The starting design was a 116-residue nanobody modelled against aspartate 1-decarboxylase from Planctomycetota. Structures and changes in binding alike were computed, and none was confirmed by measurement.

Target: MHLRLLKSKLHKATVTETVLDYHGSVTIDEDLMEAVGLLASEVVTIANLSTGQRAETYVIRGQRGSGIIGLNGAVARLAEPGDRIIVFSYAFLTPDEVASHQPRVAILDEHNAVVERWEEPSVS

Starting design: QVQLQESGGGLVQAGGSLRLSCAASGNTSSINFMGWYRQAPGKEREFVAGIAKTWINYADSVKGRFTISRDNAKNTVYLQMNSLKPEDTAVYYCAAHDIAEPKNYWGQGTQVTVSS

Numbering runs sequentially along each chain, without an antibody scheme. The binder's Phe33, Tyr37, Phe47, Asn57, Ala96 and Asn104 gathered around the target loop from Gln63 to Ile68. In CDR3, Ile99 lay against target Val19, Tyr22 and Asn72, and Pro102 against target Ile60. Trp55 in CDR2 covered target Thr14, Thr16 and His111, while Asn32 in CDR1 hydrogen-bonded to target Glu17. Every replacement was made in the working design, meaning the best binder so far.

Against the starting design, threonine in place of Asn32 and leucine in place of Ile99 won on predicted binding. Thr32 gave up the hydrogen bond and only grazed target Glu17 and Val19. Leu99 kept isoleucine's neighbours and its backbone hydrogen bond to target Tyr22. Leucine branches farther from the backbone and may have fitted this largely nonpolar patch better, though neither replacement was tested alone. Both were carried forward.

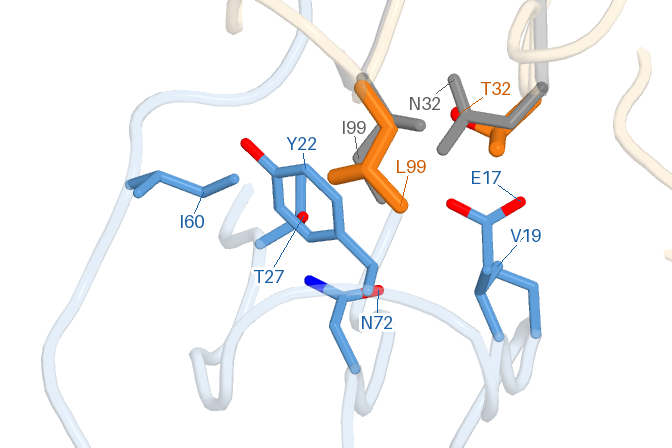
Leucine in place of Ile99 and threonine in place of Asn32, with old side chains gray, new ones orange and target residues, including Glu17, Val19 and Tyr22, blue. Only one of the repeated predictions is pictured each time, with dashes for its possible hydrogen bonds; the text counts only contacts that most of the models share.

With asparagine in place of Thr32 and leucine in place of Phe33, the binder was predicted to bind more weakly. Asn32 recovered its bond to target Glu17, but the smaller Leu33 lost target Ser66 while keeping Gln63 and Ile68. A flat ring may span that loop better. In CDR3, His97 gained a hydrogen bond to the backbone of target Arg61, and Asn104 lost its own to target Gln63.

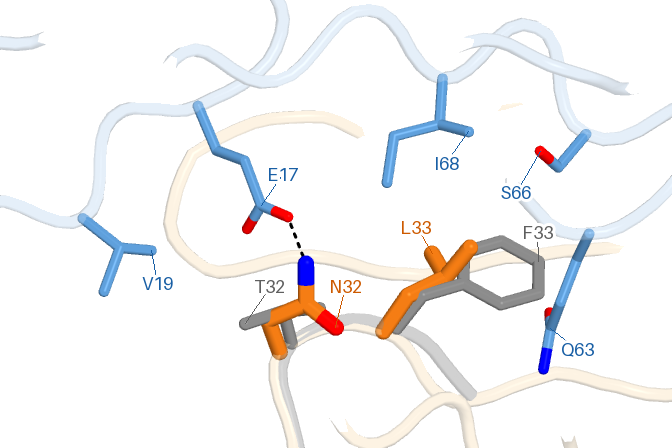
Leucine in place of Phe33 and asparagine in place of Thr32, with target Glu17, Gln63, Ser66 and Ile68.

The expected effect of alanine in place of Thr32 and isoleucine in place of Leu99 was weaker binding. Ala32 lost only a faint contact with target Val19, and Ile99 kept all of leucine's partners, so the contacts did little to explain the decline.

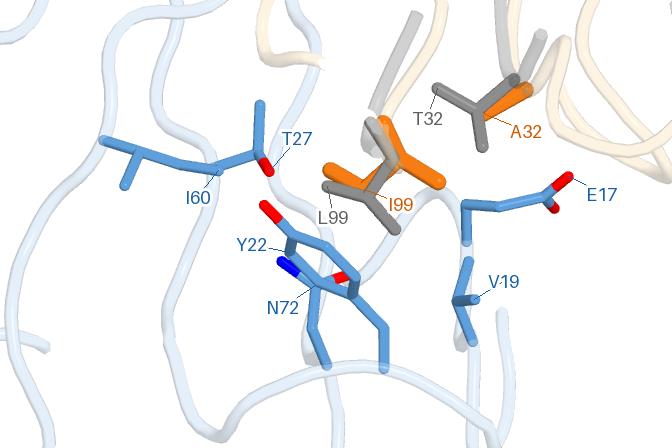
Isoleucine in place of Leu99 and alanine in place of Thr32, with target Glu17, Val19, Tyr22 and Asn72.

A trial of aspartate in place of Asn104 came out about equivalent to the working design in computed binding. The similarly shaped aspartate still lay against target Gln63 and hydrogen-bonded to it. Binder Tyr37 gained a bond to that glutamine and Trp55 reached target Ile68, without evident benefit. Asn104 stayed.

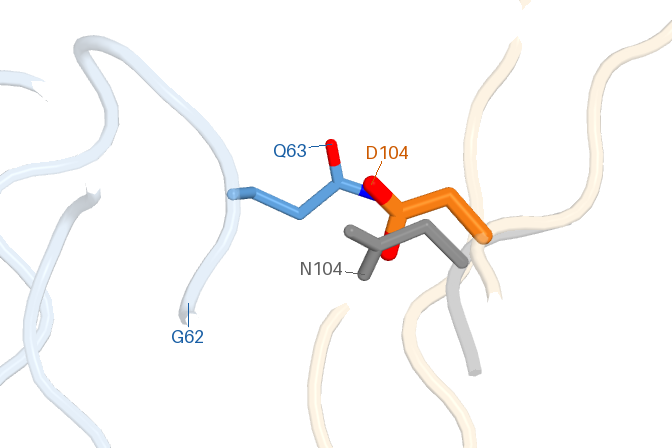
Aspartate in place of Asn104, with target Gly62 and Gln63.

Introducing valine in place of Thr54, leucine in place of Pro102 and histidine in place of Tyr105 gave no real shift in predicted binding. Val54 met target Pro81 more fully, Leu102 rested on target Ile60 as proline had, and His105 lost a marginal contact with target Gln63. These changes may have been minor or may have cancelled, and none was kept.

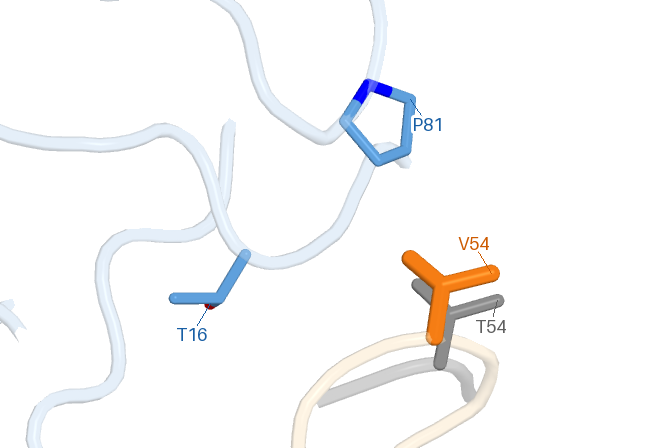
Valine in place of Thr54, with target Thr16 and Pro81.

Against the working design, proline in place of Ala52, tryptophan in place of Ala95 and valine in place of His97 lost heavily on predicted binding. Previously Ala52 had skimmed target Glu17 and Ile68, Ala95 had skimmed target Gln63, and His97 had rested on target Thr27. The variant could not be placed reliably. Proline may have distorted CDR2, or tryptophan crowded the base of CDR3.

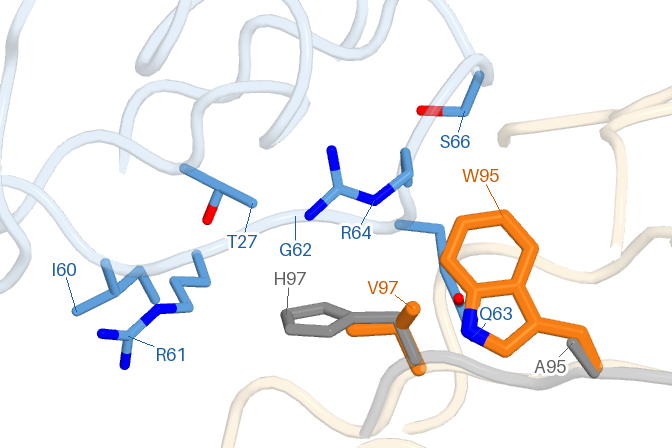
Valine in place of His97 and tryptophan in place of Ala95, laid onto the earlier design's pose, with target Thr27, Arg61 and Gln63.

With tyrosine in place of His97, the binder was predicted to bind more strongly. Tyrosine kept the contact with target Thr27, extended along target Arg61 and Gly62, and hydrogen-bonded to the Arg61 backbone. As the only replacement it earned the credit, probably because its longer, hydroxyl-bearing side chain could both cover the strand and bond to it. Tyr97 joined the working design.

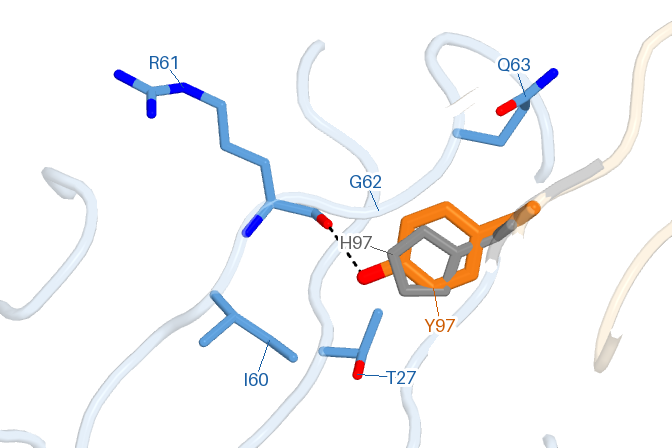
Tyrosine in place of His97, with target Thr27, Arg61 and Gly62.

The expected effect of valine in place of Thr54 and glutamate in place of Tyr97 was much weaker binding. Val54 again settled on target Pro81. Glu97 touched target Gln63 but surrendered tyrosine's packing and hydrogen bond along the strand. Since Val54 had already appeared in a neutral trial, exchanging the ring for a flexible, charged side chain was the likelier cause.

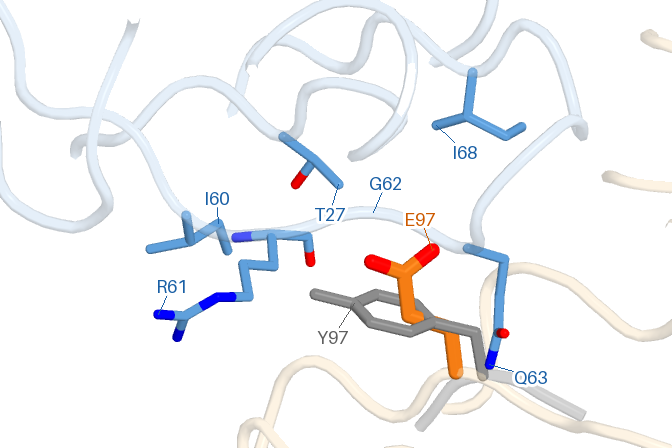
Glutamate in place of Tyr97, with target Thr27, Arg61, Gly62 and Gln63.

Aspartate in place of Asn104, now alongside Tyr97, was about equivalent to the working design in computed binding. Either side chain touched and hydrogen-bonded to target Gln63, so the charge seemed to add nothing here. It was not adopted.

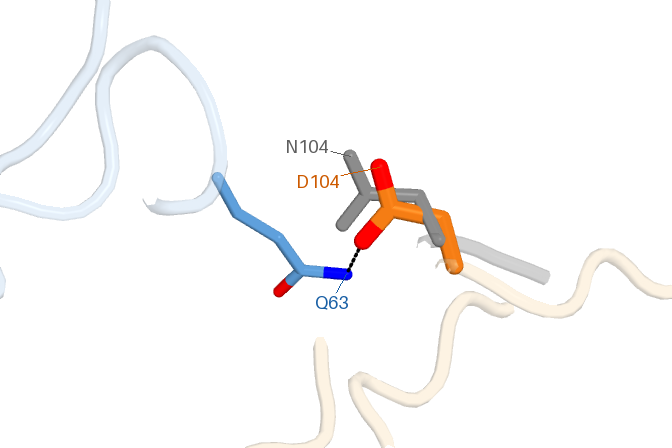
Aspartate in place of Asn104, with target Gln63.

Introducing tryptophan in place of Tyr97, isoleucine in place of Leu99 and alanine in place of Pro102 brought a decline in predicted binding. Trp97 covered target Arg61 through Gln63 but lost Thr27 and the backbone hydrogen bond, suggesting that aromatic bulk alone was insufficient. Ile99 traded target Val19 and Asn72 for Ile60, and Ala102 lost proline's light contacts, so the blame could not be assigned.

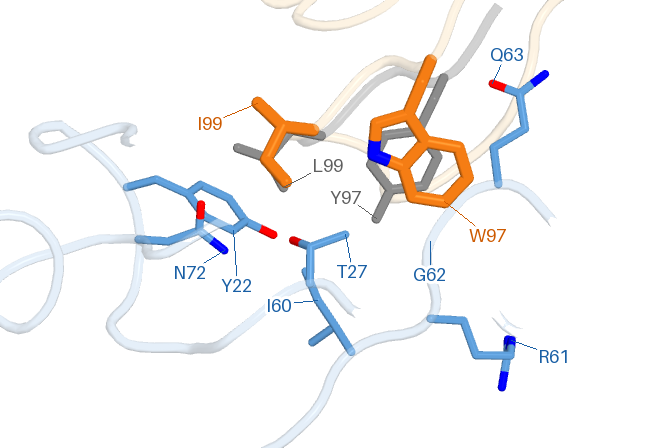
Tryptophan in place of Tyr97 and isoleucine in place of Leu99, with target Tyr22, Thr27, Ile60 and Arg61.

Against the working design, isoleucine in place of Leu99 and aspartate in place of Ala100 lost by a wide margin on predicted binding. The contacts did not show why: Ile99 kept the same partners, and Asp100 brushed target Tyr22 as alanine had. A charge beside this nonpolar patch may have been costly.

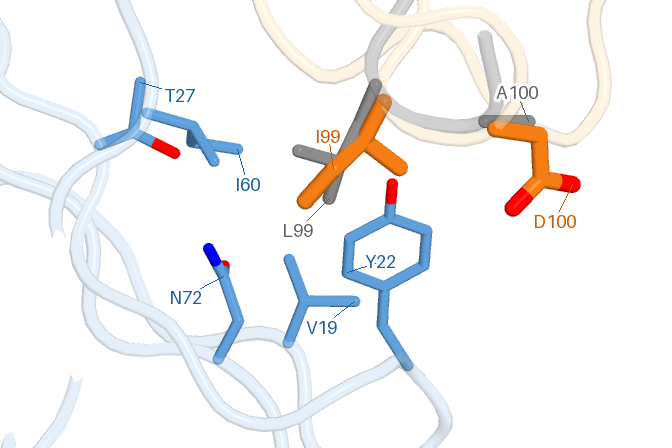
Isoleucine in place of Leu99 and aspartate in place of Ala100, with target Val19, Tyr22 and Asn72.

With tyrosine in place of Thr54 and aspartate in place of Asn104, the binder was predicted to bind more strongly. Threonine had hardly reached target Thr16 and Pro81, whereas Tyr54 lay against Pro81, and aromatic rings often pair well with proline. Asp104 lost the hydrogen bond to target Gln63. Its two earlier ties pointed to tyrosine as the likelier contributor, and both replacements were carried forward.

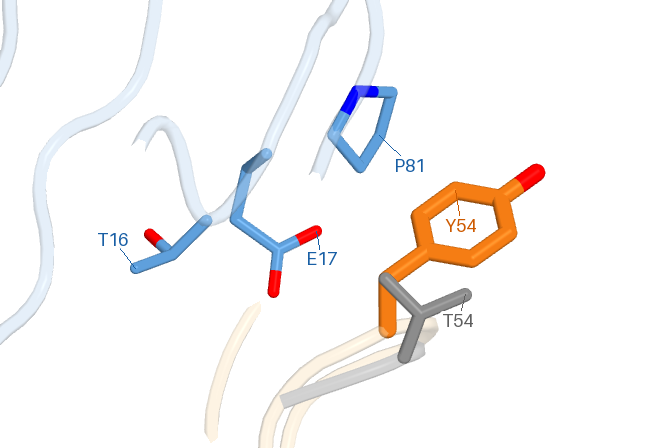
Tyrosine in place of Thr54, with target Thr16, Glu17 and Pro81.

The expected effect of valine in place of Thr32, proline in place of Phe33 and arginine in place of Tyr54 was far weaker binding. No dependable model of the complex emerged, leaving the new contacts unknown. Thr32 had been peripheral, so plausible causes were the loss of the rings facing the target's Gln63 loop and Pro81, or proline straining CDR1.

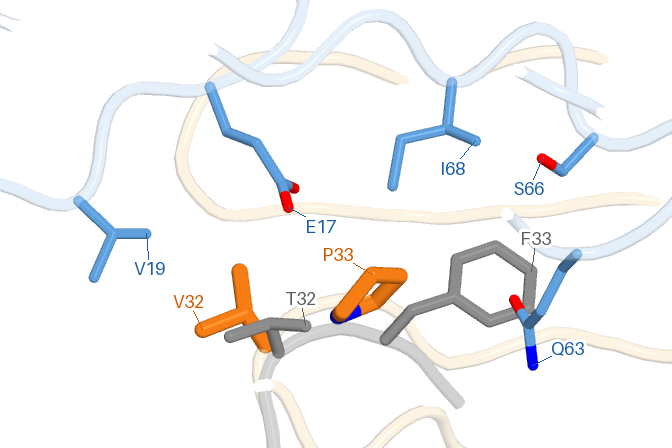
Proline in place of Phe33 and valine in place of Thr32, with target Glu17, Gln63, Ser66 and Ile68.

A trial of leucine in place of Phe33, aspartate in place of Asn57 and leucine in place of Ala100 came out far worse in computed binding, with the binder's position uncertain. Phe33 and Asn57 had both touched target Ser66, the latter bonding to its backbone, while Ala100 had only grazed target Tyr22. Disturbing two supports of one loop may have released it.

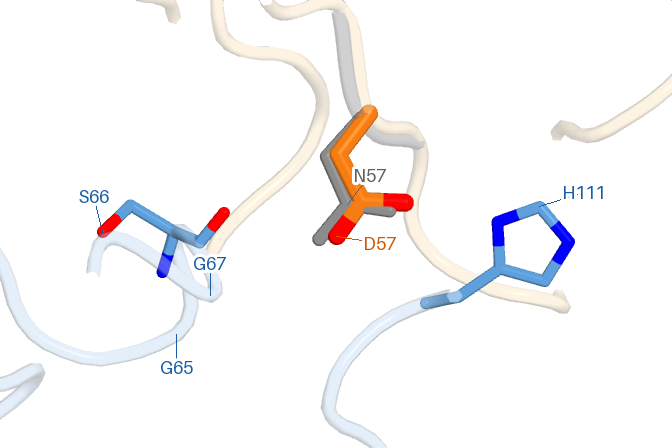
Aspartate in place of Asn57, laid onto the earlier design's pose, with target Gly65, Ser66 and Gly67.

Introducing asparagine in place of Thr32, glutamine in place of Tyr97 and isoleucine in place of Leu99 lowered predicted binding. Asn32 did not regain its bond to target Glu17, and Ile99 kept leucine's partners. Gln97 hydrogen-bonded to the target backbone at Arg61 and Gln63 but left Thr27, while binder Tyr37 gained a bond to target Gln63. Extra hydrogen bonds apparently could not make up for the altered packing.

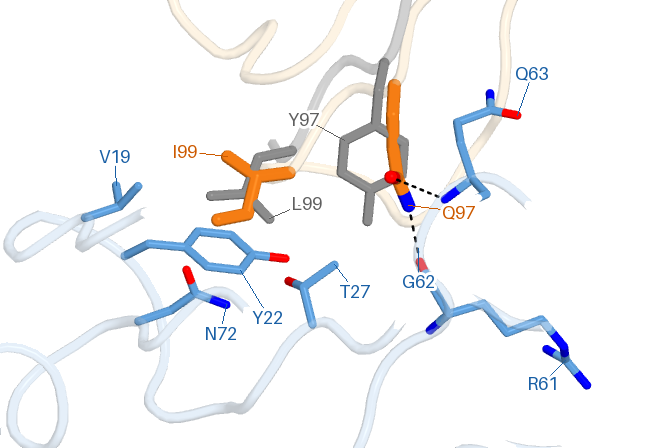
Isoleucine in place of Leu99 and glutamine in place of Tyr97, with target Tyr22, Thr27, Arg61 and Gln63.

Against the working design, serine in place of Ala95, alanine in place of Pro102 and tyrosine in place of Lys103 won on predicted binding. These positions had been making little or no contact. Now Ser95 hydrogen-bonded to target Gln63, the Ala102 backbone bonded to target Arg61, and Tyr103 brushed that arginine. Binder Tyr37 and Tyr97 added packing, and the Ala100 backbone bonded to target Tyr22. Removing proline may have let CDR3 settle, and removing lysine may have eased repulsion near the arginine. All three were kept, with the credit undivided.

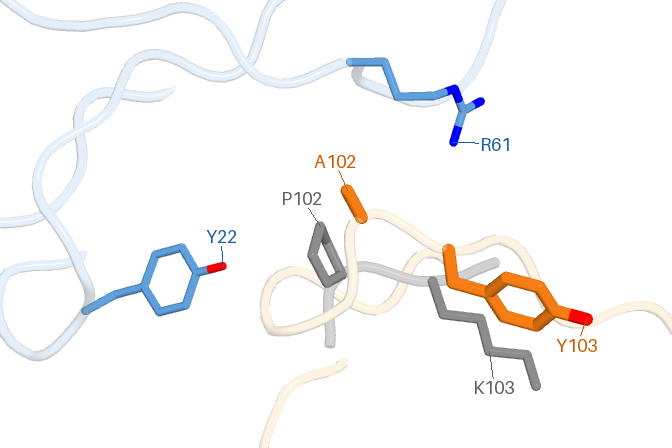
Alanine in place of Pro102 and tyrosine in place of Lys103, with target Tyr22 and Arg61.

With aspartate in place of Tyr54, the binder was predicted to bind about as strongly as before. Asp54 only skimmed target Thr16 and Pro81, and binder Trp55 lost target Asn112. The thinner contacts did not explain the tie, which suggested that a ring was dispensable here in this design and tempered the earlier case for tyrosine. Tyr54 stayed.

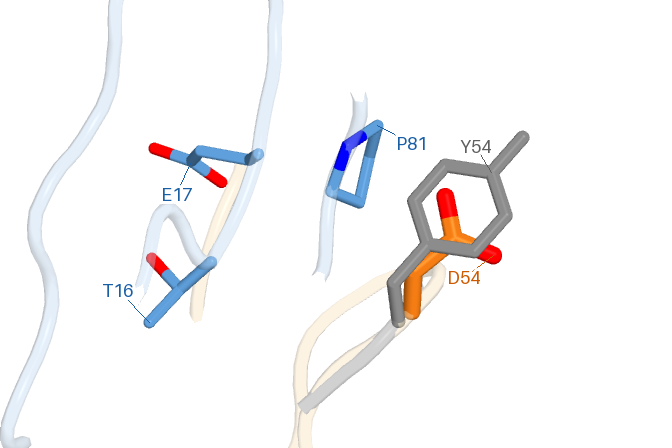
Aspartate in place of Tyr54, with target Thr16, Glu17 and Pro81.

The expected effect of tyrosine in place of Phe33, histidine in place of Tyr54 and aspartate in place of Ala102 was much weaker binding. Tyr33 and His54 kept their predecessors' partners, but Asp102 lost the backbone bond to target Arg61. Binder Tyr97 also let go of target Thr27 and Arg61, although Asp104 gained a bond to target Gln63. The losses suggested a disturbed CDR3 without isolating the replacement responsible.

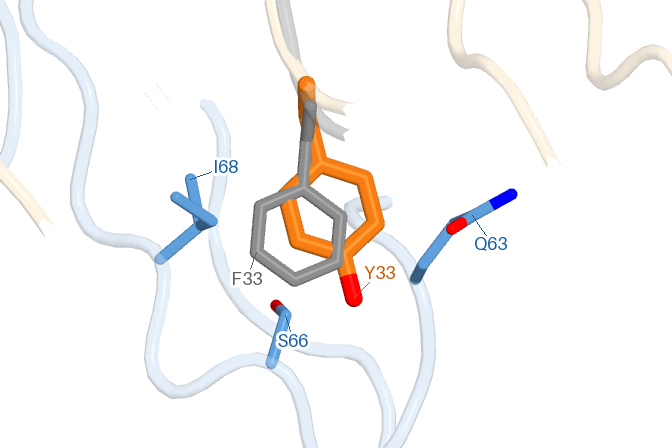
Tyrosine in place of Phe33, with target Gln63, Ser66 and Ile68.

A trial of valine in place of Ala96 and tyrosine in place of Leu99 came out far worse in computed binding. The Val96 backbone and binder Tyr37 gained hydrogen bonds to target Gln63. However, Tyr99 lost target Asn72, and binder Asn57 lost its bond to target Gly65 and its packing against Ser66. The added bulk may have shifted the binder on the target.

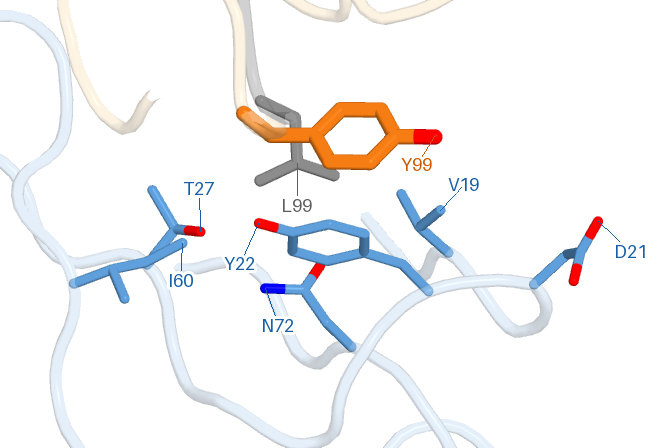
Tyrosine in place of Leu99, with target Val19, Tyr22 and Asn72.

The best design overall carried Thr32, Tyr54, Ser95, Tyr97, Leu99, Ala102, Tyr103 and Asp104. Its interface was modelled with confidence, and its predicted binding was far better than that of the starting design.

Final design: QVQLQESGGGLVQAGGSLRLSCAASGNTSSITFMGWYRQAPGKEREFVAGIAKYWINYADSVKGRFTISRDNAKNTVYLQMNSLKPEDTAVYYCSAYDLAEAYDYWGQGTQVTVSS

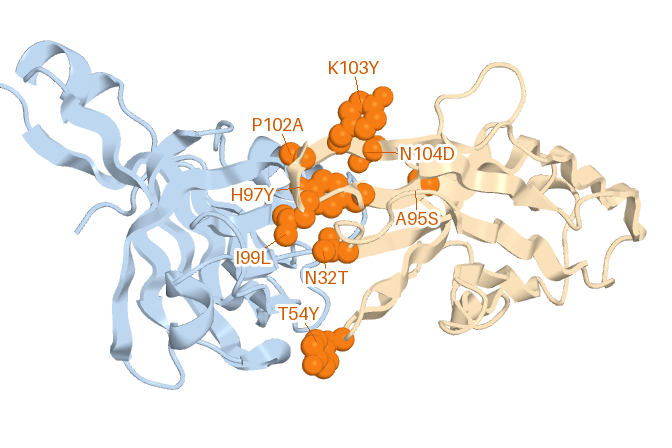
The whole final complex, with the target pale blue, the binder pale orange and side chains that differ from the start as orange spheres.

The predictions favored a binder that held the target's Gln63 to Ile68 loop with aromatic side chains at Phe33, Tyr37, Phe47 and Trp55, supported by hydrogen bonds from the small polar Asn57 and Ser95. Tyr37, Phe47 and Trp55 were never varied, so their case rested on contacts alone. The clearest preference was for tyrosine at binder position 97, covering target Thr27 while bonding to the backbone of target Arg61. Leucine was favored at position 99, against target Val19, Tyr22 and Asn72; every return to isoleucine lost, though always alongside other replacements. Ala102 with Ser95 and Tyr103 accompanied a closer hold on target Arg61, which formed a salt bridge with binder Asp104 in the final model. Positions 54 and 104 tolerated some variety. On the evidence of combined replacements, the predictions disfavored replacing Phe33, proline at 33 or 52, added bulk at 95, 96 or 99 beyond the small step to Ser95, and acidic side chains at 57, 97, 100 or 102.